User: How can a small protein grip a surface where greasy aromatic rings lie among long, charged side chains? That is the problem at this site on a DUF3800 domain-containing protein from Mesorhizobium.

Target sequence: MSDHFVFADEAGCFKFEAGGHASRYFILCTVRMESCEVGAELLELRRHLMAKKVIEDEAFHCTMDKQKVRDQVFAILGKHKFEIDATILEKAKALPRTRPDEPTFYKYAWYYHAKDLLPRRFKDGDNVLISAAALDTAKGKAAFRNAFNEVIQQTGKHLEHTTVFHLAKTDPCLQVADYCAWALQRKWERGDRRSYNLIAQKITSEFELWRFGKKMHY

Starting minibinder: EKPLTFKQFDQYMSFMFQHAKKWLIKNGKDASTVTLENFYNNEDLEDFEFDDEKEEEFEKLLESQ

Predicted structure:
Amino acid sequence: MSDHFVFADEAGCFKFEAGGHASRYFILCTVRMESCEVGAELLELRRHLMAKKVIEDEAFHCTMDKQKVRDQVFAILGKHKFEIDATILEKAKALPRTRPDEPTFYKYAWYYHAKDLLPRRFKDGDNVLISAAALDTAKGKAAFRNAFNEVIQQTGKHLEHTTVFHLAKTDPCLQVADYCAWALQRKWERGDRRSYNLIAQKITSEFELWRFGKKMHY
Amino acid sequence: EKPLTFKQFDQYMSFMFQHAKKWLIKNGKDASTVTLENFYNNEDLEDFEFDDEKEEEFEKLLESQ
């Protein structure tokens, strides 16, 4: 019996209309660790950068961090062992039944990810902490937390699981997931593989759902 | 409309998969390597459509339970 740690974040928005600032994809990203030492090293880096007045934020957040900060974070990530699994959903191809509202779409995305991940990566009786980055929105945190918990309850019956749904600033390992999700998003949205290439050898699955049907754009 | 339970969602995906396999065979394509896990990424299914008729068929299946 061994302890395992899964940290999750998503990239992309819940807007299904084309145009404006809407992302083409929704990406659910989990990082699986047996050692969380990477988180301790990130905390140390953050303290040094704050002392040097390079950053002021409470946590690493890849979207907001400057490239000089990102380079240092990715360098730390490269020194540690963890595995990345990603589910990619092109939002325009999602059937209406699966996207009636944001928490429901989130729930089904998590269900597909977890029903594949948990049986494939863990043995019966493993202790697994599954921590997902909370969506910091006024209208939906409880609904998203409930959706996440319901999914893990359903898909992790063979495990001794514990779920956590917290803001990324509370756990540096959620910030690892944030960086990995961002790198995936840059590749899928823009074809920019620079950061993706830094984590590519850690990716054990990268799976796009809903590829078939009519051509993708209206 | 009410969201599907997880069991009903699995049923929906399986139903879609069975139609995808039938479509492949009808169109002279190889269905032998297609699985529930990989049919989403099968290039031969580019023209397959899960249309309103199939949605209605699924609704009737749910109502019969």
């Amino acid at each position: 019996m061994s302890d395992h740690f899964v940290f999750a974040d998503e990239a992309g928005c819940f807007k299904f209309e084309a145009g404006g600032h809407a992302s083409r994809y929704f990406i659910l990203c989990t990082v699986r660790m047996e050692s969380c030492e990477v988180g301790a090293e990130l905390l140390e880096l953050r303290r040094h950068l704050m002392a040097k007045k390079v950053i002021e934020d409470e946590a690493f957040h890849c979207t907001m961090d400057k490239q000089k900060v990102r380079d240092q974070v990715f360098a730390i990530l490269g020194k540690h062992k963890f595995e990345i699994d990603a589910t990619i959903l092109e939002k325009a191809k999602a059937l209406p039944r699966t996207r009636p509202d944001e928490p429901t779409f989130y729930k089904y995305a998590w269900y597909y990810h977890a029903k594949d991940l948990l049986p494939r990566r863990f043995k019966d009786g493993d202790n697994v902490l599954i921590s997902a980055a909370a969506l910091d929105t006024a209208k939906g945190k409880a609904a998203f937390r409930n959706a996440f918990n319901e999914v893990i309850q359903q898909t992790g019956k063979h495990l001794e699981h514990t779920t956590v749904f917290h803001l990324a600033k509370t756990d540096p390992c959620l910030q690892v997931a944030d960086y990995c999700a961002w790198a995936l998003q840059r590749k899928w949205e823009r074809g920019d593989r620079r950061s993706y290439n830094l984590i590519a050898q850690k990716i054990t699955s990268e799976f796009e759902l809903w590829r078939f049907g009519k051509k993708m754009h209206y | 409309e009410k969201p599907l339970t997880f069991k009903q969602f699995d049923q929906y995906m399986s139903f879609m998969f069975q139609h995808a396999k039938k479509w492949l065979i009808k169109n002279g394509k190889d269905a032998s390597t297609v699985t529930l896990e990989n049919f989403y990424n099968n290039e031969d299914l580019e023209d397959f459509e899960f249309d309103d008729e199939k949605e209605e068929e699924f609704e009737k299946l749910l109502e019969s339970q």

Model: It has to cover nonpolar surface while leaving charged groups with either water or a partner. All structures and binding outcomes here are computed, and none is measured. In the starting model, the binder's first helix lies against target Tyr108, Tyr111 and Tyr112, a long loop meets the stretch around target Phe212, and the second helix reaches target Arg97. Each variant is made from the running best and compared with it.

User: What does F48S do?

Model: It is strongly disfavored by the calculation. Phe48, in the binder's long loop, rests against target Phe212, and serine is too small and polar to replace that ring. Lost aromatic packing is a likely cause, though the variant cannot be placed reliably on the target.

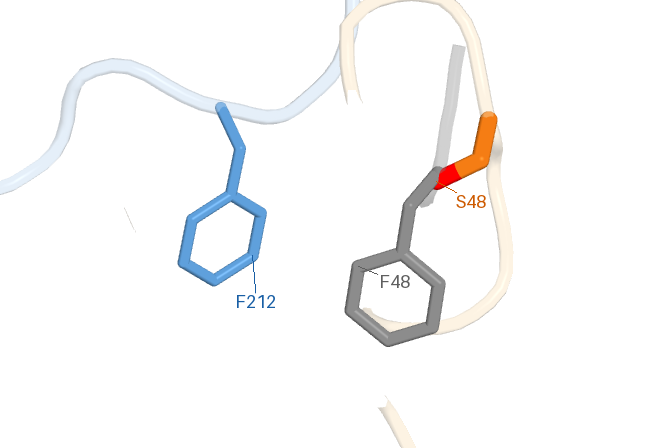
F48S near target Phe212, with the variant overlaid on the earlier pose, the old side chain gray, the new one orange and the target blue. Here and below, any dashes link polar atoms that lie close in one sampled model; a bond that most other predictions lack is treated as absent in the text.

User: And F58Q, in the second helix?

Model: This gives a poorer predicted binder. Binder Phe58 lies against target Arg97, whose flat guanidinium group and aliphatic stem can both suit an aromatic neighbor. Glutamine probably covers them less well, but its position in the complex is uncertain.

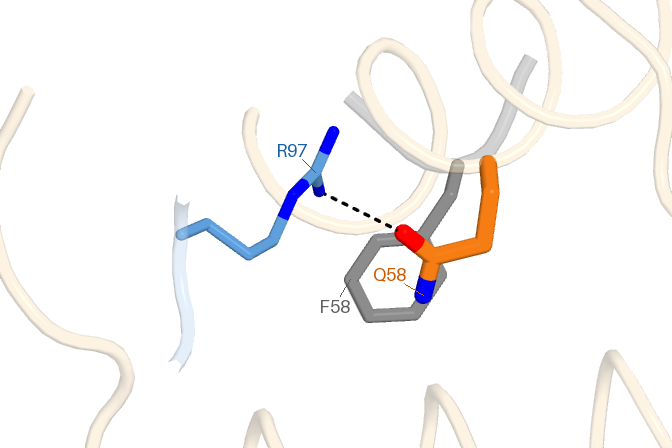
F58Q beside target Arg97.

User: What about E37F together with F58W?

Model: The pair is disfavored. Binder loop residue Glu37 has no consistent target contact, while tryptophan puts a larger ring where Phe58 meets target Arg97. Exposed nonpolar surface or crowding could be responsible, but without a dependable model or separate variants, neither mutation can be singled out.

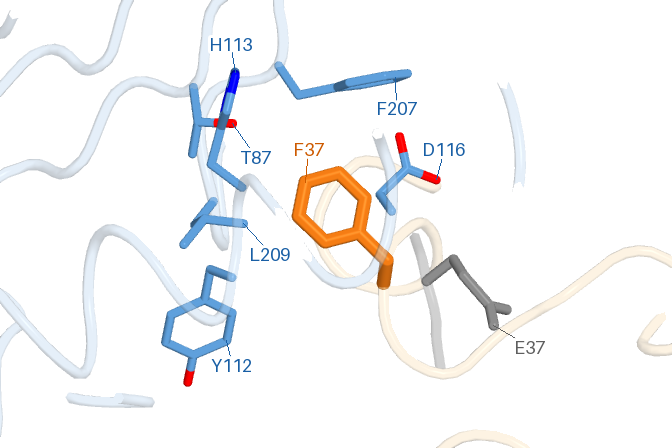
E37F with target residues including Tyr112, Asp116 and Phe207.

User: How do L4V and E37M fare together?

Model: Predicted binding is poorer. Leu4, just before the binder's first helix, touches target Arg97 and makes a backbone hydrogen bond to target Tyr108. Valine is shorter and branches closer to the backbone, which might disturb this. However, binder position 37 also loses its charge, and no trustworthy pose emerges to distinguish the effects.

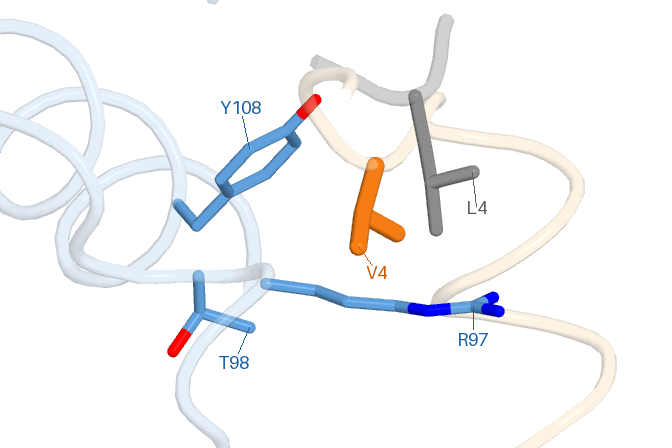
L4V among target Arg97, Thr98 and Tyr108.

User: What happens with E46D?

Model: The calculation favors it, and it becomes the running best. In the binder's long loop, Glu46 only grazes target Gly213 and Lys214, whereas Asp46 forms a salt bridge with target Arg211. The charge is the same, so the shorter side chain seems to position it more usefully.

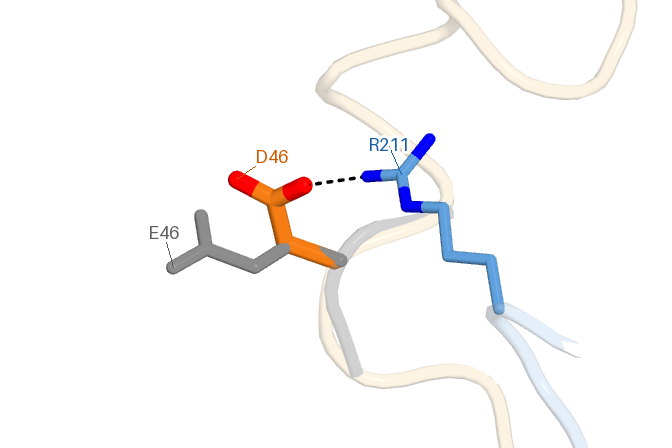
E46D and target Arg211, with the old binder overlaid on the new pose.

User: With Asp46 in place, what does D52Y do?

Model: It makes a poorer predicted binder. Asp52, in the binder's second helix, scarcely reaches target Lys215, while tyrosine packs against it, and binder Asn41 and Asn42 gain contacts too. These gains do not explain the result. Removing a negative charge near a lysine may carry a cost.

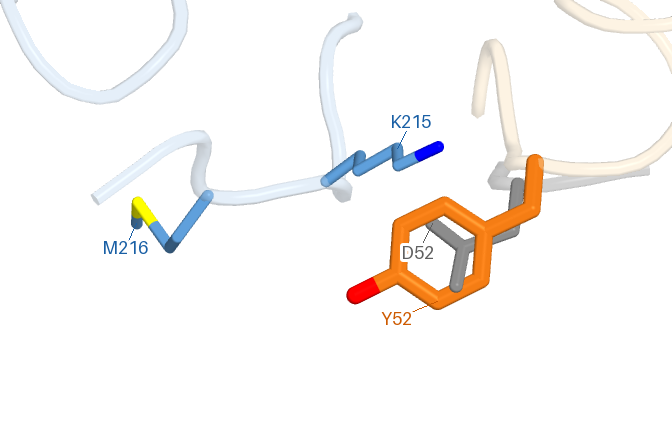
D52Y beside target Lys215 and Met216.

User: And M16I, in the first helix?

Model: The prediction is essentially unchanged, so methionine stays. Binder Met16 brushes target Trp210 and Phe212, and isoleucine brushes only the latter. At such a light contact, these similarly sized nonpolar side chains appear interchangeable.

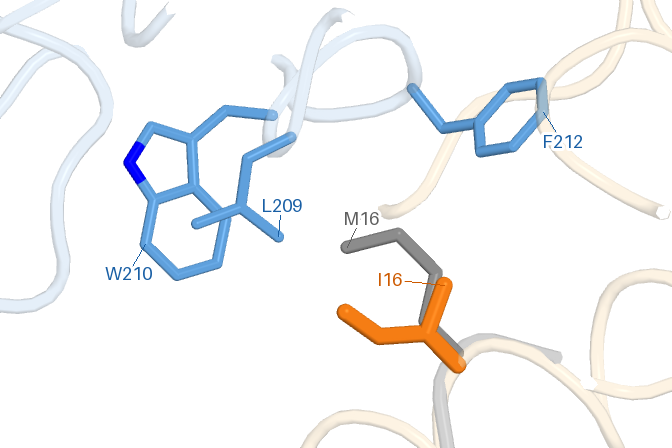
M16I near target Leu209, Trp210 and Phe212.

User: What about F6L with M13P in that helix?

Model: Together they are disfavored. Binder Phe6 reaches target Glu150, Val151 and Gln154, whereas leucine meets only target Lys107, Tyr108 and Tyr111. Binder Pro13 touches target Tyr112, but proline lacks the backbone NH that a helix normally uses. Binder Tyr40 also loses its hydrogen bond to Tyr112. Shorter reach, helix distortion or both could contribute.

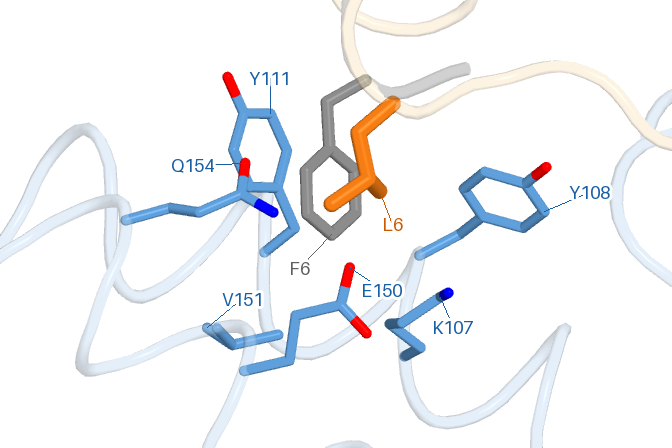
F6L with target residues including Lys107, Tyr111 and Glu150.

User: How does E37N with Y40R turn out?

Model: This is a better predicted binder, and both loop mutations are carried forward. Like the tyrosine, binder Arg40 hydrogen-bonds to target Tyr112 and lies against target Phe207 and Leu209. It gives up contact with target Phe212 but bonds to the backbone of Leu209, and both it and binder Asn42 make backbone hydrogen bonds with target Arg211. Binder Asn37 only skims target Asp116. The added hydrogen bonding may help, although this variant alone cannot divide the credit.

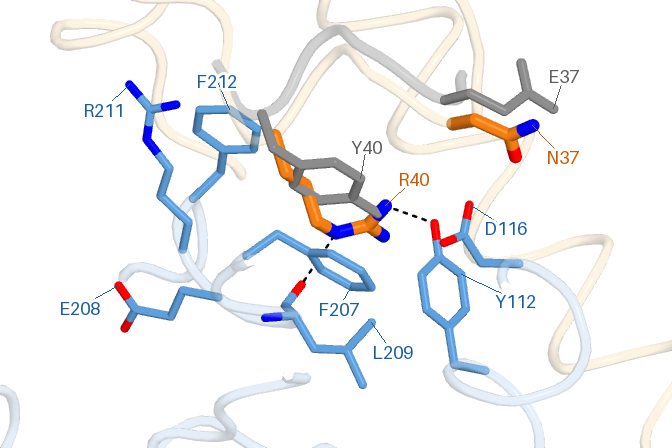
Y40R and E37N with target residues including Tyr112, Asp116, Leu209 and Arg211.

User: What does Y12L do?

Model: It is strongly favored by the calculation and joins the running best. On the binder's first helix, Leu12 meets the same target residues as Tyr12, namely Leu95 and Trp210. Elsewhere, binder Asn41 gains a hydrogen bond to the backbone of target Glu206, and binder Glu55 reaches Leu95, while binder Phe9 and Met13 lose contact with Trp210. A compact aliphatic side chain may let the surfaces settle together better, but the contacts do not fully explain so large a gain.

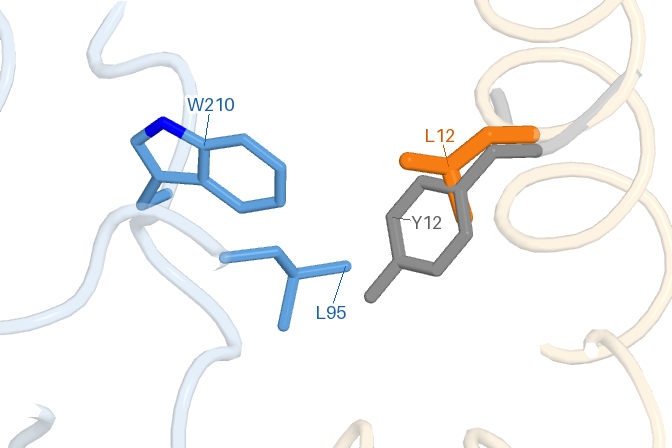
Y12L beside target Leu95 and Trp210.

User: And R40V?

Model: The result is a far poorer predicted binder. Valine touches target Phe207 and Phe212, but the hydrogen bonds from binder position 40 to target Tyr112, Leu209 and Arg211 are gone. Contacts also disappear near the binder's N-terminus. A short nonpolar side chain apparently cannot link the target's helix and loop as arginine does.

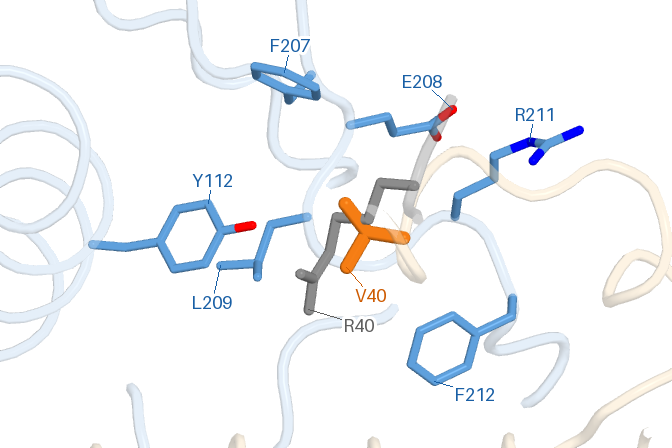
R40V with target residues including Tyr112, Phe207 and Phe212.

User: What comes of F6M?

Model: The calculation disfavors it. Binder Met6 retains packing with target Lys107, Tyr108 and Tyr111 but loses Glu150, Val151 and Gln154. Leucine shows the same pattern in its paired variant, suggesting that a broad, rigid ring is better at spanning both sides of this pocket.

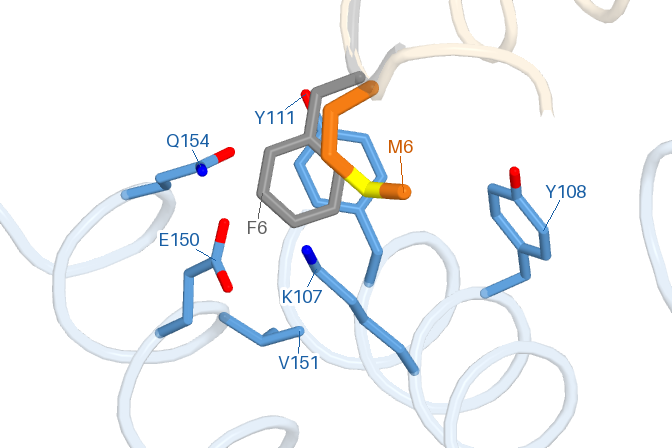
F6M with target residues including Tyr108, Val151 and Gln154.

User: What if R40Y puts the tyrosine back?

Model: That is strongly disfavored. Binder Tyr40 keeps the backbone-mediated bonds with target Leu209 and Arg211 and still lies against target Tyr112, but no longer hydrogen-bonds to it. Tyrosine makes that bond in earlier designs, so its loss is at most a partial explanation. Because binder Asn37 and Leu12 stay fixed, this variant does isolate a predicted preference for arginine in the running best.

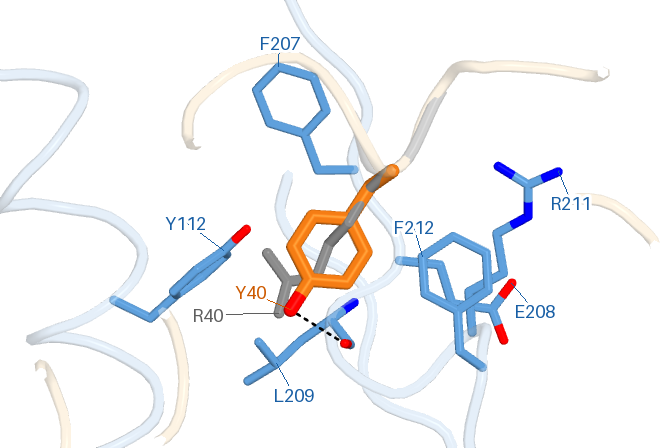
R40Y with target residues including Tyr112, Leu209 and Arg211.

User: How does M16G fare?

Model: Predicted binding is much poorer. In the running best, binder Met16 rests on target Trp210, which glycine hardly touches. Binder Leu12 also leaves Trp210 and meets target His217 and Tyr218. Glycine removes nonpolar bulk and tends to loosen helices, and either effect would fit the earlier tolerance of isoleucine.

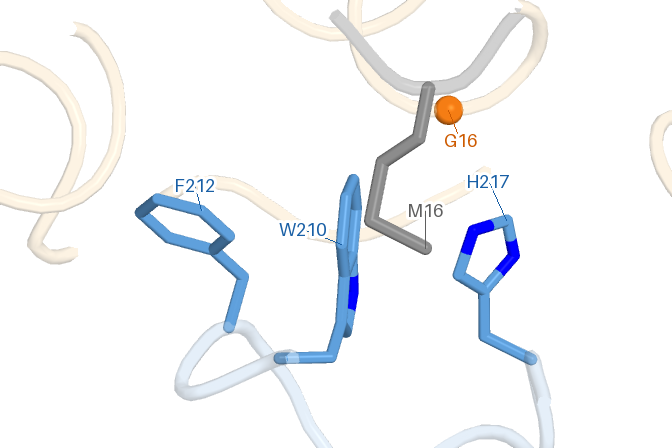
M16G near target Trp210, Phe212 and His217.

User: What about Q8N?

Model: It is heavily disfavored by the calculation. Gln8, in the binder's first helix, makes only glancing contact with target Arg97, and asparagine has no steady partner. That seems too little to explain the outcome. However, binder Pro3, Leu4 and Leu12 lose interactions with target Pro100, Arg97 and Leu95, respectively. Asparagine suits helices less well than glutamine and might unsettle this whole region.

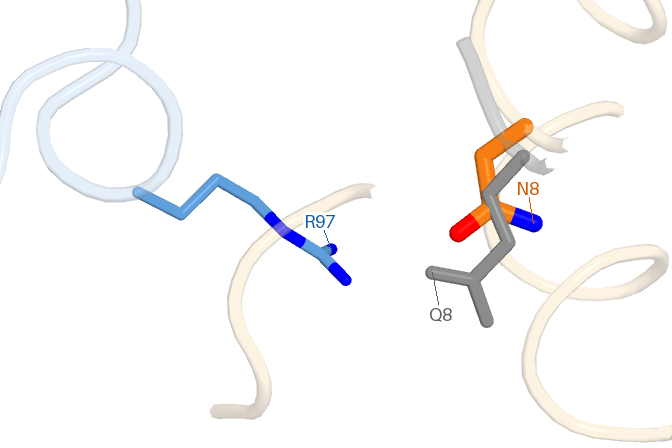
Q8N beside target Arg97.

User: And K2Y combined with E49W?

Model: They give a far poorer predicted binder. Lys2, in the binder's N-terminal loop, makes a backbone hydrogen bond to target Arg97, while Glu49 in its long loop forms a salt bridge with target Lys214. Tryptophan cannot supply that charge pairing, but the variant's placement is unreliable, and either bulky replacement could be at fault.

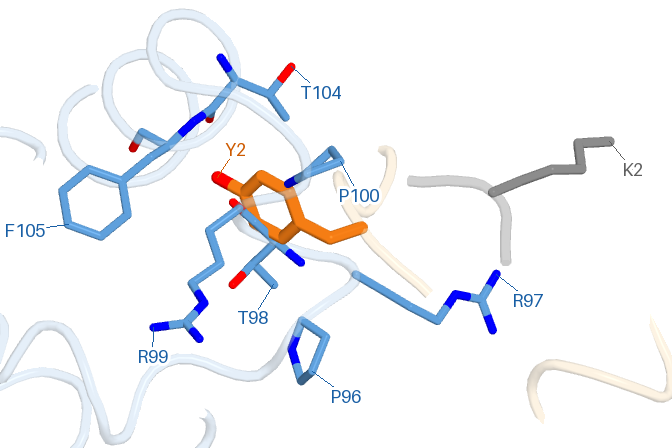
K2Y overlaid on the earlier pose, with target residues including Arg97, Pro100 and Thr104.

User: What does F6Y do?

Model: The calculation has no clear preference, so phenylalanine stays. Binder Tyr6 keeps most of the ring's packing and adds a hydrogen bond to target Glu150, while losing contact with target Val151 and the backbone bond to target Tyr108. These changes may offset one another, consistent with a pocket that accepts either ring.

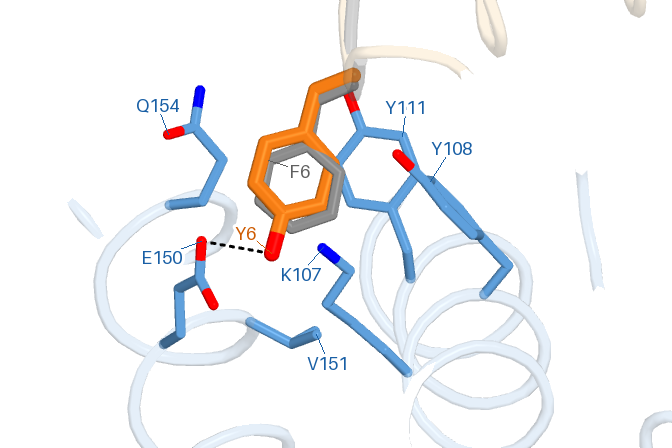
F6Y with target residues including Tyr108, Glu150 and Val151.

User: Which design is best overall?

Model: The one carrying Y12L, E37N, Y40R and E46D. It is a far better predicted binder than the start, and its interface is modelled with confidence.

Its sequence: EKPLTFKQFDQLMSFMFQHAKKWLIKNGKDASTVTLNNFRNNEDLDDFEFDDEKEEEFEKLLESQ

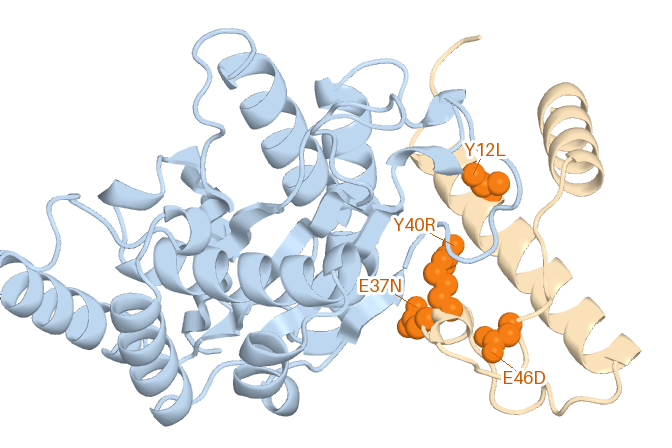
The final complex, with the target pale blue, the binder pale orange and the side chains changed by Y12L, E37N, Y40R and E46D as orange spheres.

User: So what does this target want from a binder?

Model: The predictions favor a first helix with a well-fitted nonpolar face. That means phenylalanine or tyrosine at binder position 6, leucine at 12 against target Leu95 and Trp210, and a nonpolar side chain such as methionine at 16. Binder Phe9 against the target's tyrosines and binder Asp10 paired with target Lys115 add to this modelled interface, though neither is varied.

In the binder's long loop, they favor arginine at 40 to connect target Tyr112 with the Leu209 backbone, aspartate at 46 to pair with target Arg211, and phenylalanine at 48 against target Phe212. Binder Gln8 and Phe58 are also worth keeping, although neither is a main contact in the final model.

They argue against putting glycine at binder position 16 or asparagine at 8, replacing the rings at 6 and 48 with smaller side chains, and exchanging Arg40 for valine or tyrosine. Extra bulk also calls for caution, since tyrosine at binder position 52 adds packing yet lowers predicted binding.